# Mutations in a nanobody designed against MGAS2096_Spy0691

The target was the UPF0342 protein MGAS2096_Spy0691 from Streptococcus pyogenes.

Target sequence: MSQEIYDYANQLERAVRALPEYQKVLEVKEAIQADASASELFDEFVAMQEKIQGMMQSGQMPTAEEQTSIQELSQKIEANDQLKAYFEAQQALSVYMSDIERIVFAPLKDLVK

Starting nanobody, numbered sequentially rather than by an antibody scheme: EVQLVESGGGVVQPGRSLRLSCAASGFTISSYDMHWVRQAPGKGLEWIGWIEKSGSTGYNPSLKSLVTISRDDSTNTLYLQMNSLRAEDTAIYYCARGHELLGPYFPEYWGKGTLVTVSS

Co-folded model of the target and the binder:
Amino acid sequence: MSQEIYDYANQLERAVRALPEYQKVLEVKEAIQADASASELFDEFVAMQEKIQGMMQSGQMPTAEEQTSIQELSQKIEANDQLKAYFEAQQALSVYMSDIERIVFAPLKDLVK
Amino acid sequence: EVQLVESGGGVVQPGRSLRLSCAASGFTISSYDMHWVRQAPGKGLEWIGWIEKSGSTGYNPSLKSLVTISRDDSTNTLYLQMNSLRAEDTAIYYCARGHELLGPYFPEYWGKGTLVTVSS
């Protein structure tokens, strides 16, 4: 009964891991970690994202100099085949996850209509 | 050509509400994360909030109760609803498009802005 809903959730988790899009993200992430220049660029992206996220949480936006750095980093990423493939795969996977989220939460939305 | 054109600014009295529009052309607005940002006289840029591709919104905590972001996919237009306006809400209001690949933390294109003056 209520145990069955968790069985369905576990089945969904396994199905997500089986998606070609999910497997592609794992494949490219491993390739990035094995390449020193790609790994360094990925670390640079993570650091910049965390900085901007923190700024936005305090109601701030990047300065003109920071925006220039963001643009330069974006260009480096788009020029790196492995990083570009990583973000393209993440984007494809996020479409699946957004659809699943919408479906899973539809009953809750119905309760407040 | 990607274009973002804000409108709806002007002089309003304190306590009133105002809705700003951002007309997008050259891309489909629902395919990108979109931002509203403002700049008060003599101050830096202040993030107001965003609407994600999915339609989910996030807001600057200090403004969350005063603003609402929405979008109309059929007219390719982003909206900012502002309530209970105060003199400190006087600013140039910009919309911006998030990066196609890197997501909302990396705005790529900006509008020219629309001025809102809150004055009695």

All structures and binding effects described here were predicted by computation, and none was measured.

## 1. Positions 53 and 106

The first variant changed the binder's K to E at position 53 in CDR2 and F to I at position 106 in CDR3. K53 had only grazed target Q91, whereas F106 had rested against target F45, M48, Q49 and I70.

By the model, this variant was far less likely to bind than the starting design, which remained the baseline. No reliable complex emerged. Isoleucine may have filled the ring's largely hydrophobic site poorly, although the charge reversal could also have contributed.

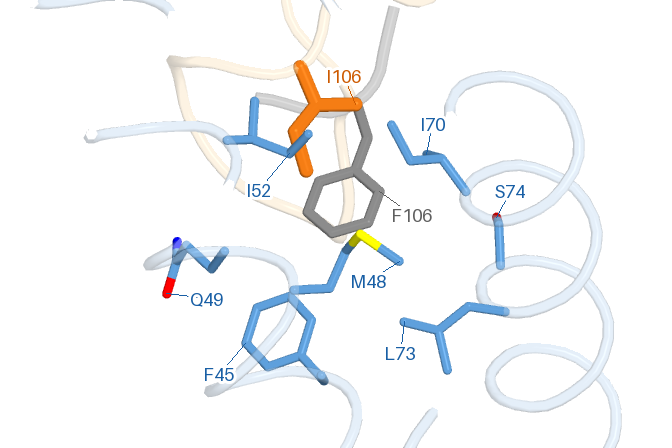
F to I at binder position 106 near target F45, M48, Q49 and I70, with the old side chain gray, the new one orange and target residues blue. Dashes in these pictures mark polar contacts in a single prediction; the discussion ignores those that don't recur across predictions.

## 2. Positions 100, 105 and 106

Three CDR3 mutations were combined: E to I at position 100, Y to S at position 105 and F to L at position 106. The backbone of E100 had hydrogen-bonded to target Q91. Y105 had covered target Q49, I52, Q53 and M56, beside the site occupied by binder F106.

Predicted binding became much less likely, and the model could not place the nanobody with confidence. Replacing both neighboring rings with smaller side chains probably removed much of the packing against the target's helices.

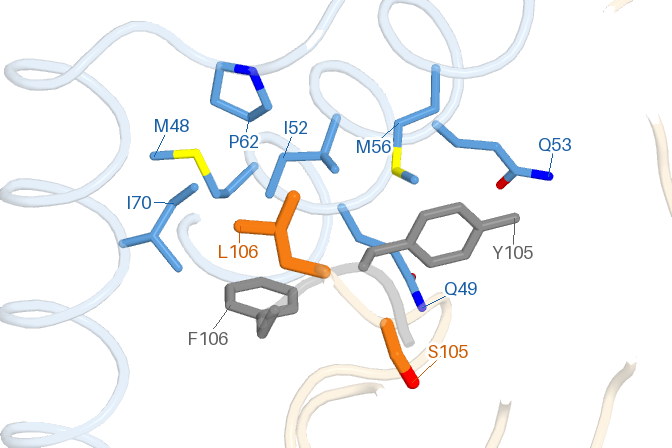
F to L at binder position 106 and Y to S at position 105, with target M48, Q49, I52, Q53, M56 and I70.

## 3. Positions 101 and 104

This variant carried L to I at position 101 and P to K at position 104, both in CDR3. L101 had lain against target K84, F87 and E88, while P104 had brushed target M56.

The model rated it far less likely to bind than the baseline and found no dependable arrangement. Proline restricts the backbone and isoleucine branches close to it, so either mutation may have disturbed the loop's shape.

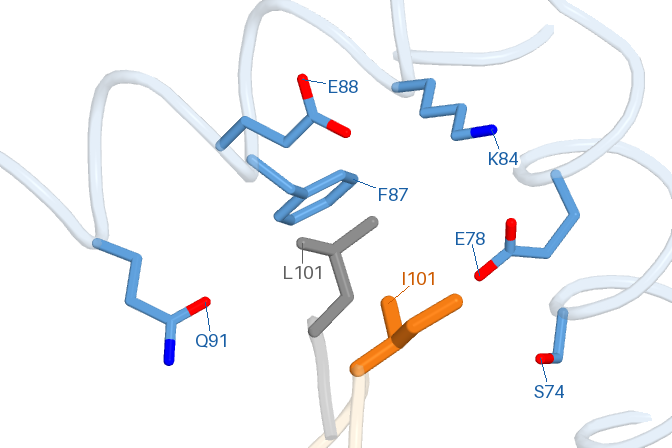
L to I at binder position 101, with target K84, F87, E88 and Q91.

## 4. Positions 52, 101 and 105

The mutations were E to R at position 52 in CDR2, with L to G at position 101 and Y to F at position 105 in CDR3. E52 had made no consistent contact. L101 had met the target around F87, and Y105 had spanned target Q49 to M56.

The computed likelihood of binding fell steeply, leaving no trustworthy structure. Glycine was a plausible cause, since it removes a packing side chain and loosens the backbone, but the three effects could not be separated.

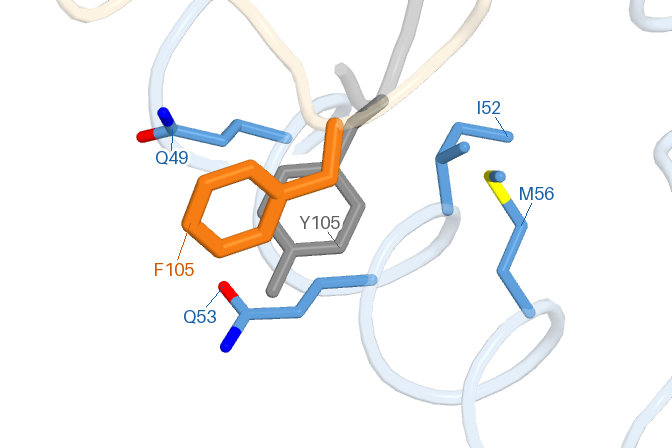
Y to F at binder position 105, with target Q49, I52, Q53 and M56.

## 5. Positions 54, 100 and 104

S to T at position 54 in CDR2 accompanied E to S at position 100 and P to V at position 104 in CDR3. S54 had lacked a stable partner, E100 had bonded to target Q91 through its backbone, and P104 had lightly touched target M56.

Binding was predicted to be far less likely than for the baseline, and the new contacts were uncertain. As in variant 3, losing proline may have cost the loop its preferred conformation.

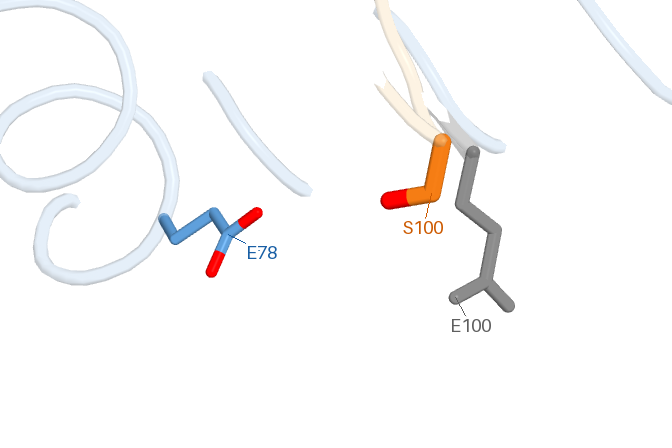
E to S at binder position 100, with target E78.

## 6. Positions 100, 101 and 105

CDR3 received E to D at position 100, L to G at position 101 and Y to L at position 105. The original residues had contacted, respectively, target Q91, the patch around target F87 and the helix bearing target I52 and M56.

The model judged binding much less likely and settled on no clear pose. Reduced packing at positions 101 and 105, together with a more flexible loop, offered a possible explanation.

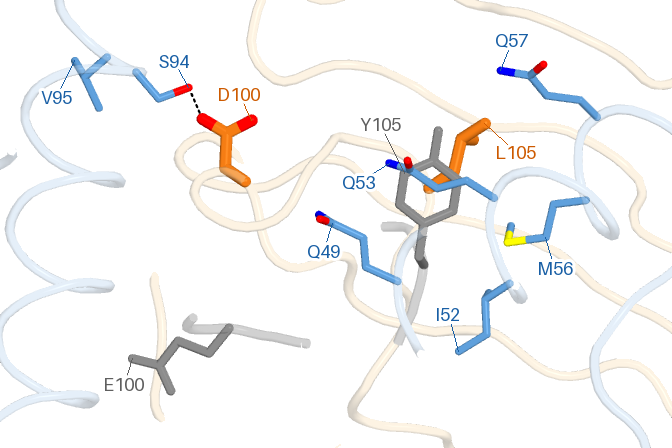
Y to L at binder position 105 and E to D at position 100, with target Q49, I52, Q53, M56, S94 and V95.

## 7. Positions 53 and 106

This variant paired K to S at position 53 with F to W at position 106. The CDR2 lysine had just reached target Q91, and the CDR3 phenylalanine had sat among target F45, M48, Q49 and I70.

It was less likely to bind, by the model, so the baseline stood. W106 kept the phenylalanine's contacts, added target I52 and L73, and hydrogen-bonded to target S74, but binder H35 lost its packing against target M56. The bulkier ring may have shifted the nanobody, though an effect of S53 could not be excluded.

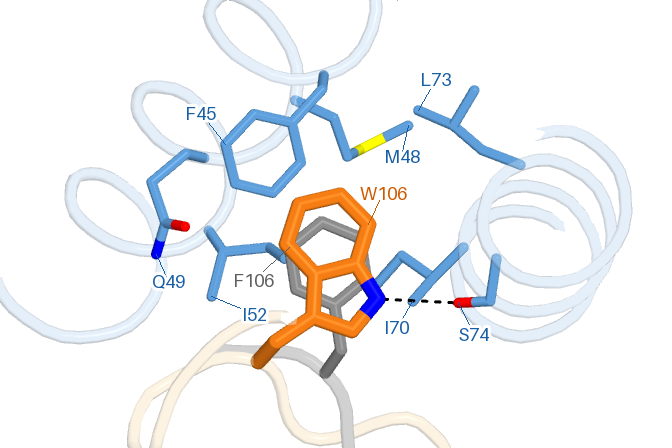
F to W at binder position 106, with target F45, M48, Q49, I52, I70, L73 and S74.

## 8. Positions 101, 102 and 104

The CDR3 mutations were L to F at position 101, L to Q at position 102 and P to A at position 104. L102 had nestled against target F45, S74, I77 and F87. L101 had also contacted target F87, and P104 had skimmed target M56.

The modelled chance of binding dropped sharply, with no credible complex. Polar glutamine probably suited the mostly nonpolar site poorly, while the added ring and missing proline may have compounded the loss.

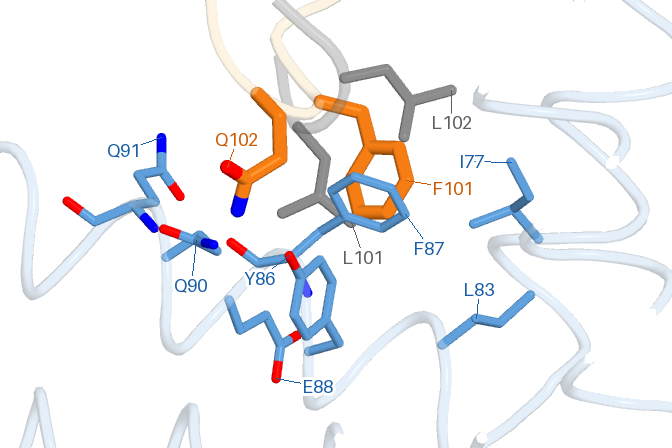
L to F at binder position 101 and L to Q at position 102, overlaid on the baseline pose, with target I77, F87, E88 and Q91.

## 9. Positions 101 and 102

L to D at position 101 was combined with L to I at position 102. Together, these CDR3 leucines had covered target F45, S74, I77, K84, F87 and E88.

The variant was computed to be far less likely to bind, and its placement was unresolved. Aspartate would have brought a negative charge near target E88 and the F87 ring, which was probably unfavorable. Isoleucine's different shape may also have mattered.

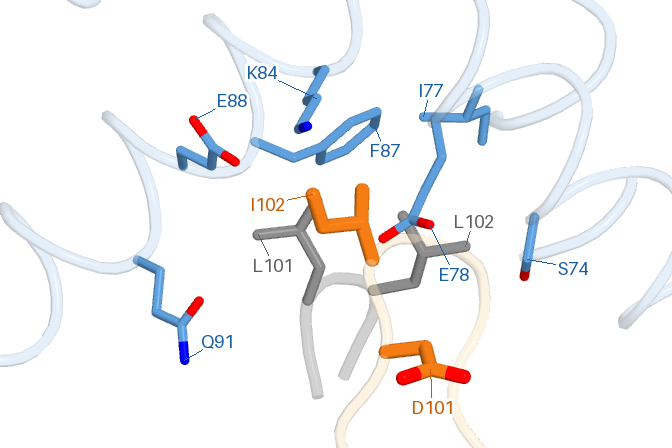
L to I at binder position 102 and L to D at position 101, with target S74, I77, K84, F87 and E88.

## 10. Positions 54, 100 and 106

This variant contained S to Q at position 54, E to S at position 100 and F to L at position 106. S54 in CDR2 had held no lasting contact. In CDR3, E100 had bonded to target Q91, and F106 had occupied the site around target M48.

The prediction put binding far below the baseline in likelihood and gave no reliable contacts. Together with variants 1 and 2, this suggested that position 106 needed an aromatic ring, although it was never mutated alone.

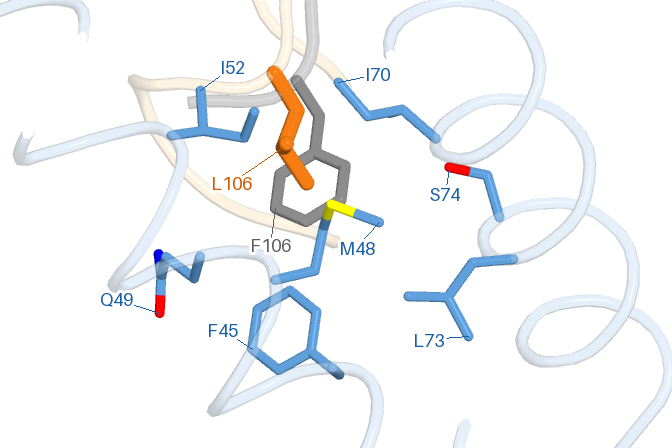
F to L at binder position 106, with target F45, M48, Q49 and I70.

## 11. Positions 53 and 107

K to R at position 53 in CDR2 was paired with P to L at position 107 in CDR3. Both original contacts had been marginal, K53 with target Q91 and P107 with target M61.

The model found this variant more likely to bind, and both mutations entered the baseline. R53 still only grazed target Q91, while L107 lightly touched target M56 and M61. Binder F106 gained packing against target L73, and binder L101 lost it against target F87. Replacing proline may have let CDR3 settle differently, but these small changes did not clearly explain the gain.

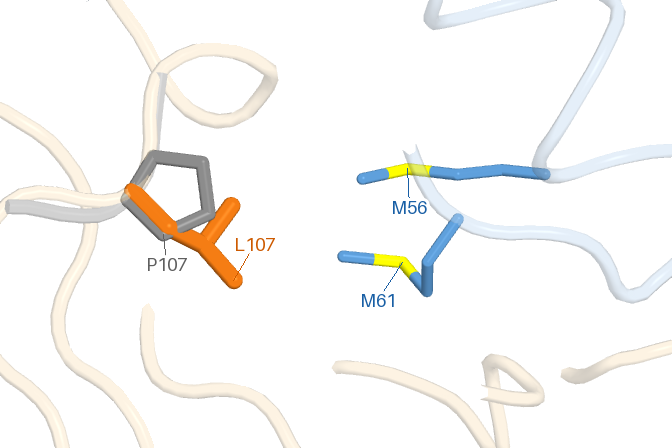
P to L at binder position 107, with target M56 and M61.

## 12. Positions 53 and 105

The new baseline received R to K at position 53, restoring the original CDR2 residue, and Y to F at position 105 in CDR3. R53 had brushed target Q91, and Y105 had lain across target Q49, I52, Q53 and M56.

Binding became less likely in the model, and neither mutation was kept. F105 retained the tyrosine's partners, K53 grazed target S94, and binder L101 regained target F87. The contacts did not explain the decline, which could have reflected loss of either the arginine or the tyrosine hydroxyl.

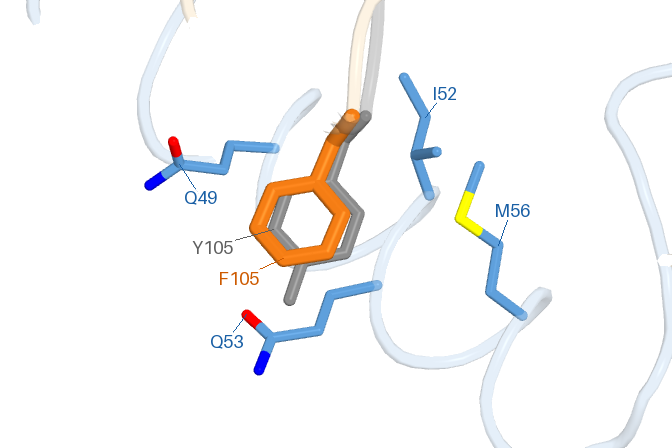
Y to F at binder position 105, with target Q49, I52, Q53 and M56.

## 13. Positions 102 and 105

This variant introduced L to D at position 102 and Y to P at position 105 in CDR3. L102 had contacted target F45, S74, I77 and F87, and Y105 had rested on the helix carrying target I52 and M56.

Its predicted likelihood of binding was far lower, and no convincing pose was found. Burying a charge among nonpolar residues was probably costly, while proline removed an aromatic surface and may have distorted the loop.

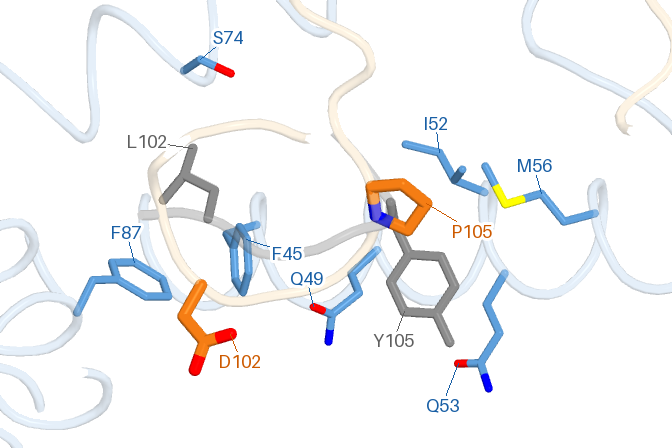
L to D at binder position 102 and Y to P at position 105, overlaid on the baseline pose, with target F45, I52, M56, S74 and F87.

## 14. Positions 32 and 58

The mutations were Y to F at position 32 in CDR1 and G to D at position 58 in CDR2. Neither original residue had touched the target consistently.

By the model, the variant was about as likely to bind as the baseline, which was retained. Neither new residue formed a lasting contact, which probably explained the tolerance. Binder L101 recovered its packing against target F87 without evident benefit.

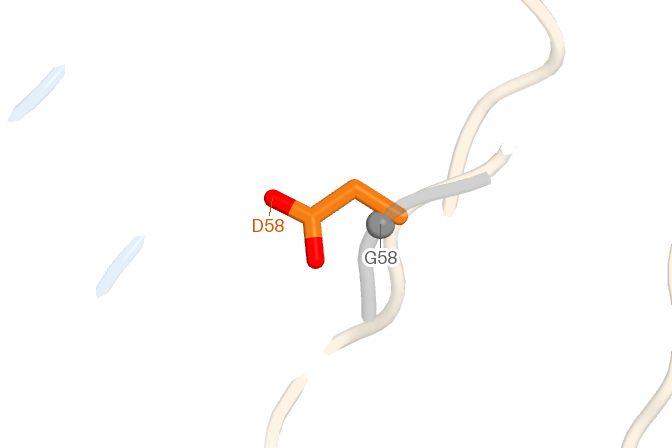
G to D at binder position 58, with no target residue near enough to be drawn.

## 15. Positions 99 and 100

H to N at position 99 was combined with E to S at position 100 in CDR3. H99 had both hydrogen-bonded to and leaned against target E78, and the E100 backbone had bonded to target Q91.

The model considered binding less likely, and the baseline was unchanged. Both hydrogen bonds survived, but N99 lacked the packing against target E78, and binder H35 lost target M56. The histidine ring may have supplied support that the smaller amide could not, although S100 could also have contributed.

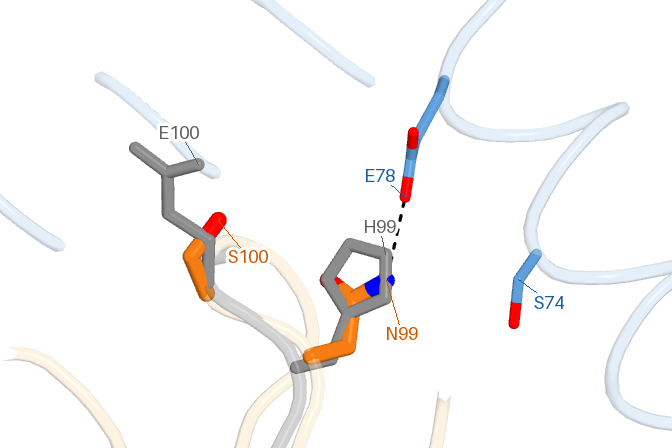
H to N at binder position 99 and E to S at position 100, with target S74 and E78.

## 16. Positions 52, 56 and 98

This variant combined E to R at position 52 and S to L at position 56 in CDR2 with G to P at position 98 in CDR3. None of the original residues had maintained a target contact.

It was far more likely to bind, by the model, and became the baseline. R52 formed a salt bridge with target E101, and L56 lay against target E101 and F105, while P98 made no stable contact. Binder R53 gained hydrogen bonds to target S94, including its backbone. Binder W47 gained packing against target G59, and binder L102 lost it against target F45.

Complementary charge and added nonpolar surface probably anchored CDR2, and proline may have stiffened the base of CDR3, but no mutation was isolated. R52 had also appeared in variant 4, so it did not ensure a gain when CDR3 packing residues were altered.

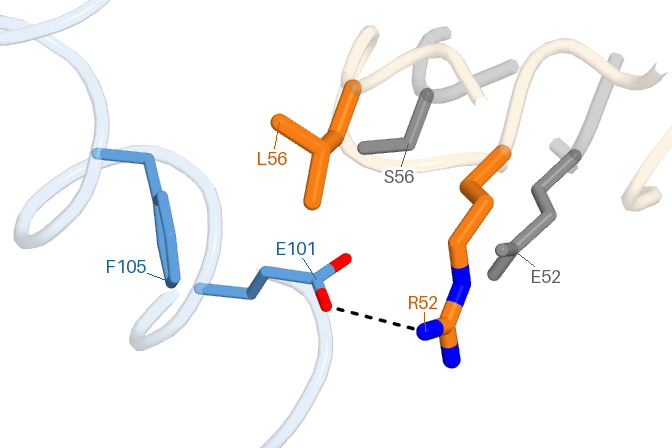
S to L at binder position 56 and E to R at position 52, with target E101 and F105.

## Final design

Variant 16 was the best overall, with a confidently modelled interface and a far higher predicted likelihood of binding than the starting design. It carried R53 and L107 from variant 11, together with R52, L56 and P98.

Final sequence: EVQLVESGGGVVQPGRSLRLSCAASGFTISSYDMHWVRQAPGKGLEWIGWIRRSGLTGYNPSLKSLVTISRDDSTNTLYLQMNSLRAEDTAIYYCARPHELLGPYFLEYWGKGTLVTVSS

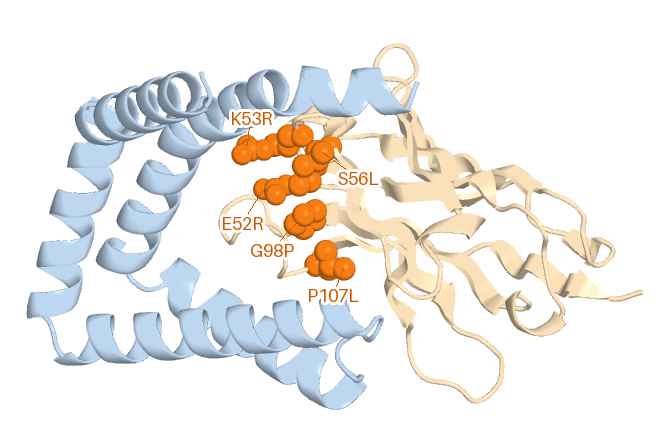
The whole final complex, with the target pale blue, the binder pale orange and side chains that differ from the start as orange spheres.

## What the predictions favored

The predictions favored a hydrophobic CDR3 lying across the target's helices. Binder F106 filled the site lined by target F45, M48, I52, I70 and L73, and binder Y105 covered target Q49, I52, Q53 and M56. Binder L102 met target I77 and F87, with binder L101 against target E88 and Q91. Hydrogen bonds linked binder H99 to target E78 and the binder's E100 backbone to target Q91. The nonpolar framework residues V37, L45, W47 and W110 surrounded target M61, but were never mutated.

In CDR2, the favored combination was a positive R52 facing target E101, a hydrogen-bonding R53 at target S94 and a nonpolar L56 against target F105. Binder S54 also hydrogen-bonded to target E101 in the final complex.

The predictions disfavored variants with glycine, polar or acidic replacements for the leucines at 101 and 102, nonaromatic residues at 105 or 106, or loss of P104. Even variants carrying I101, I102, F105 or W106 fared worse. Because mutations always came in groups, these preferences remained inferences, but they supported preserving binder residues 99 to 106 while adding complementary contacts through CDR2.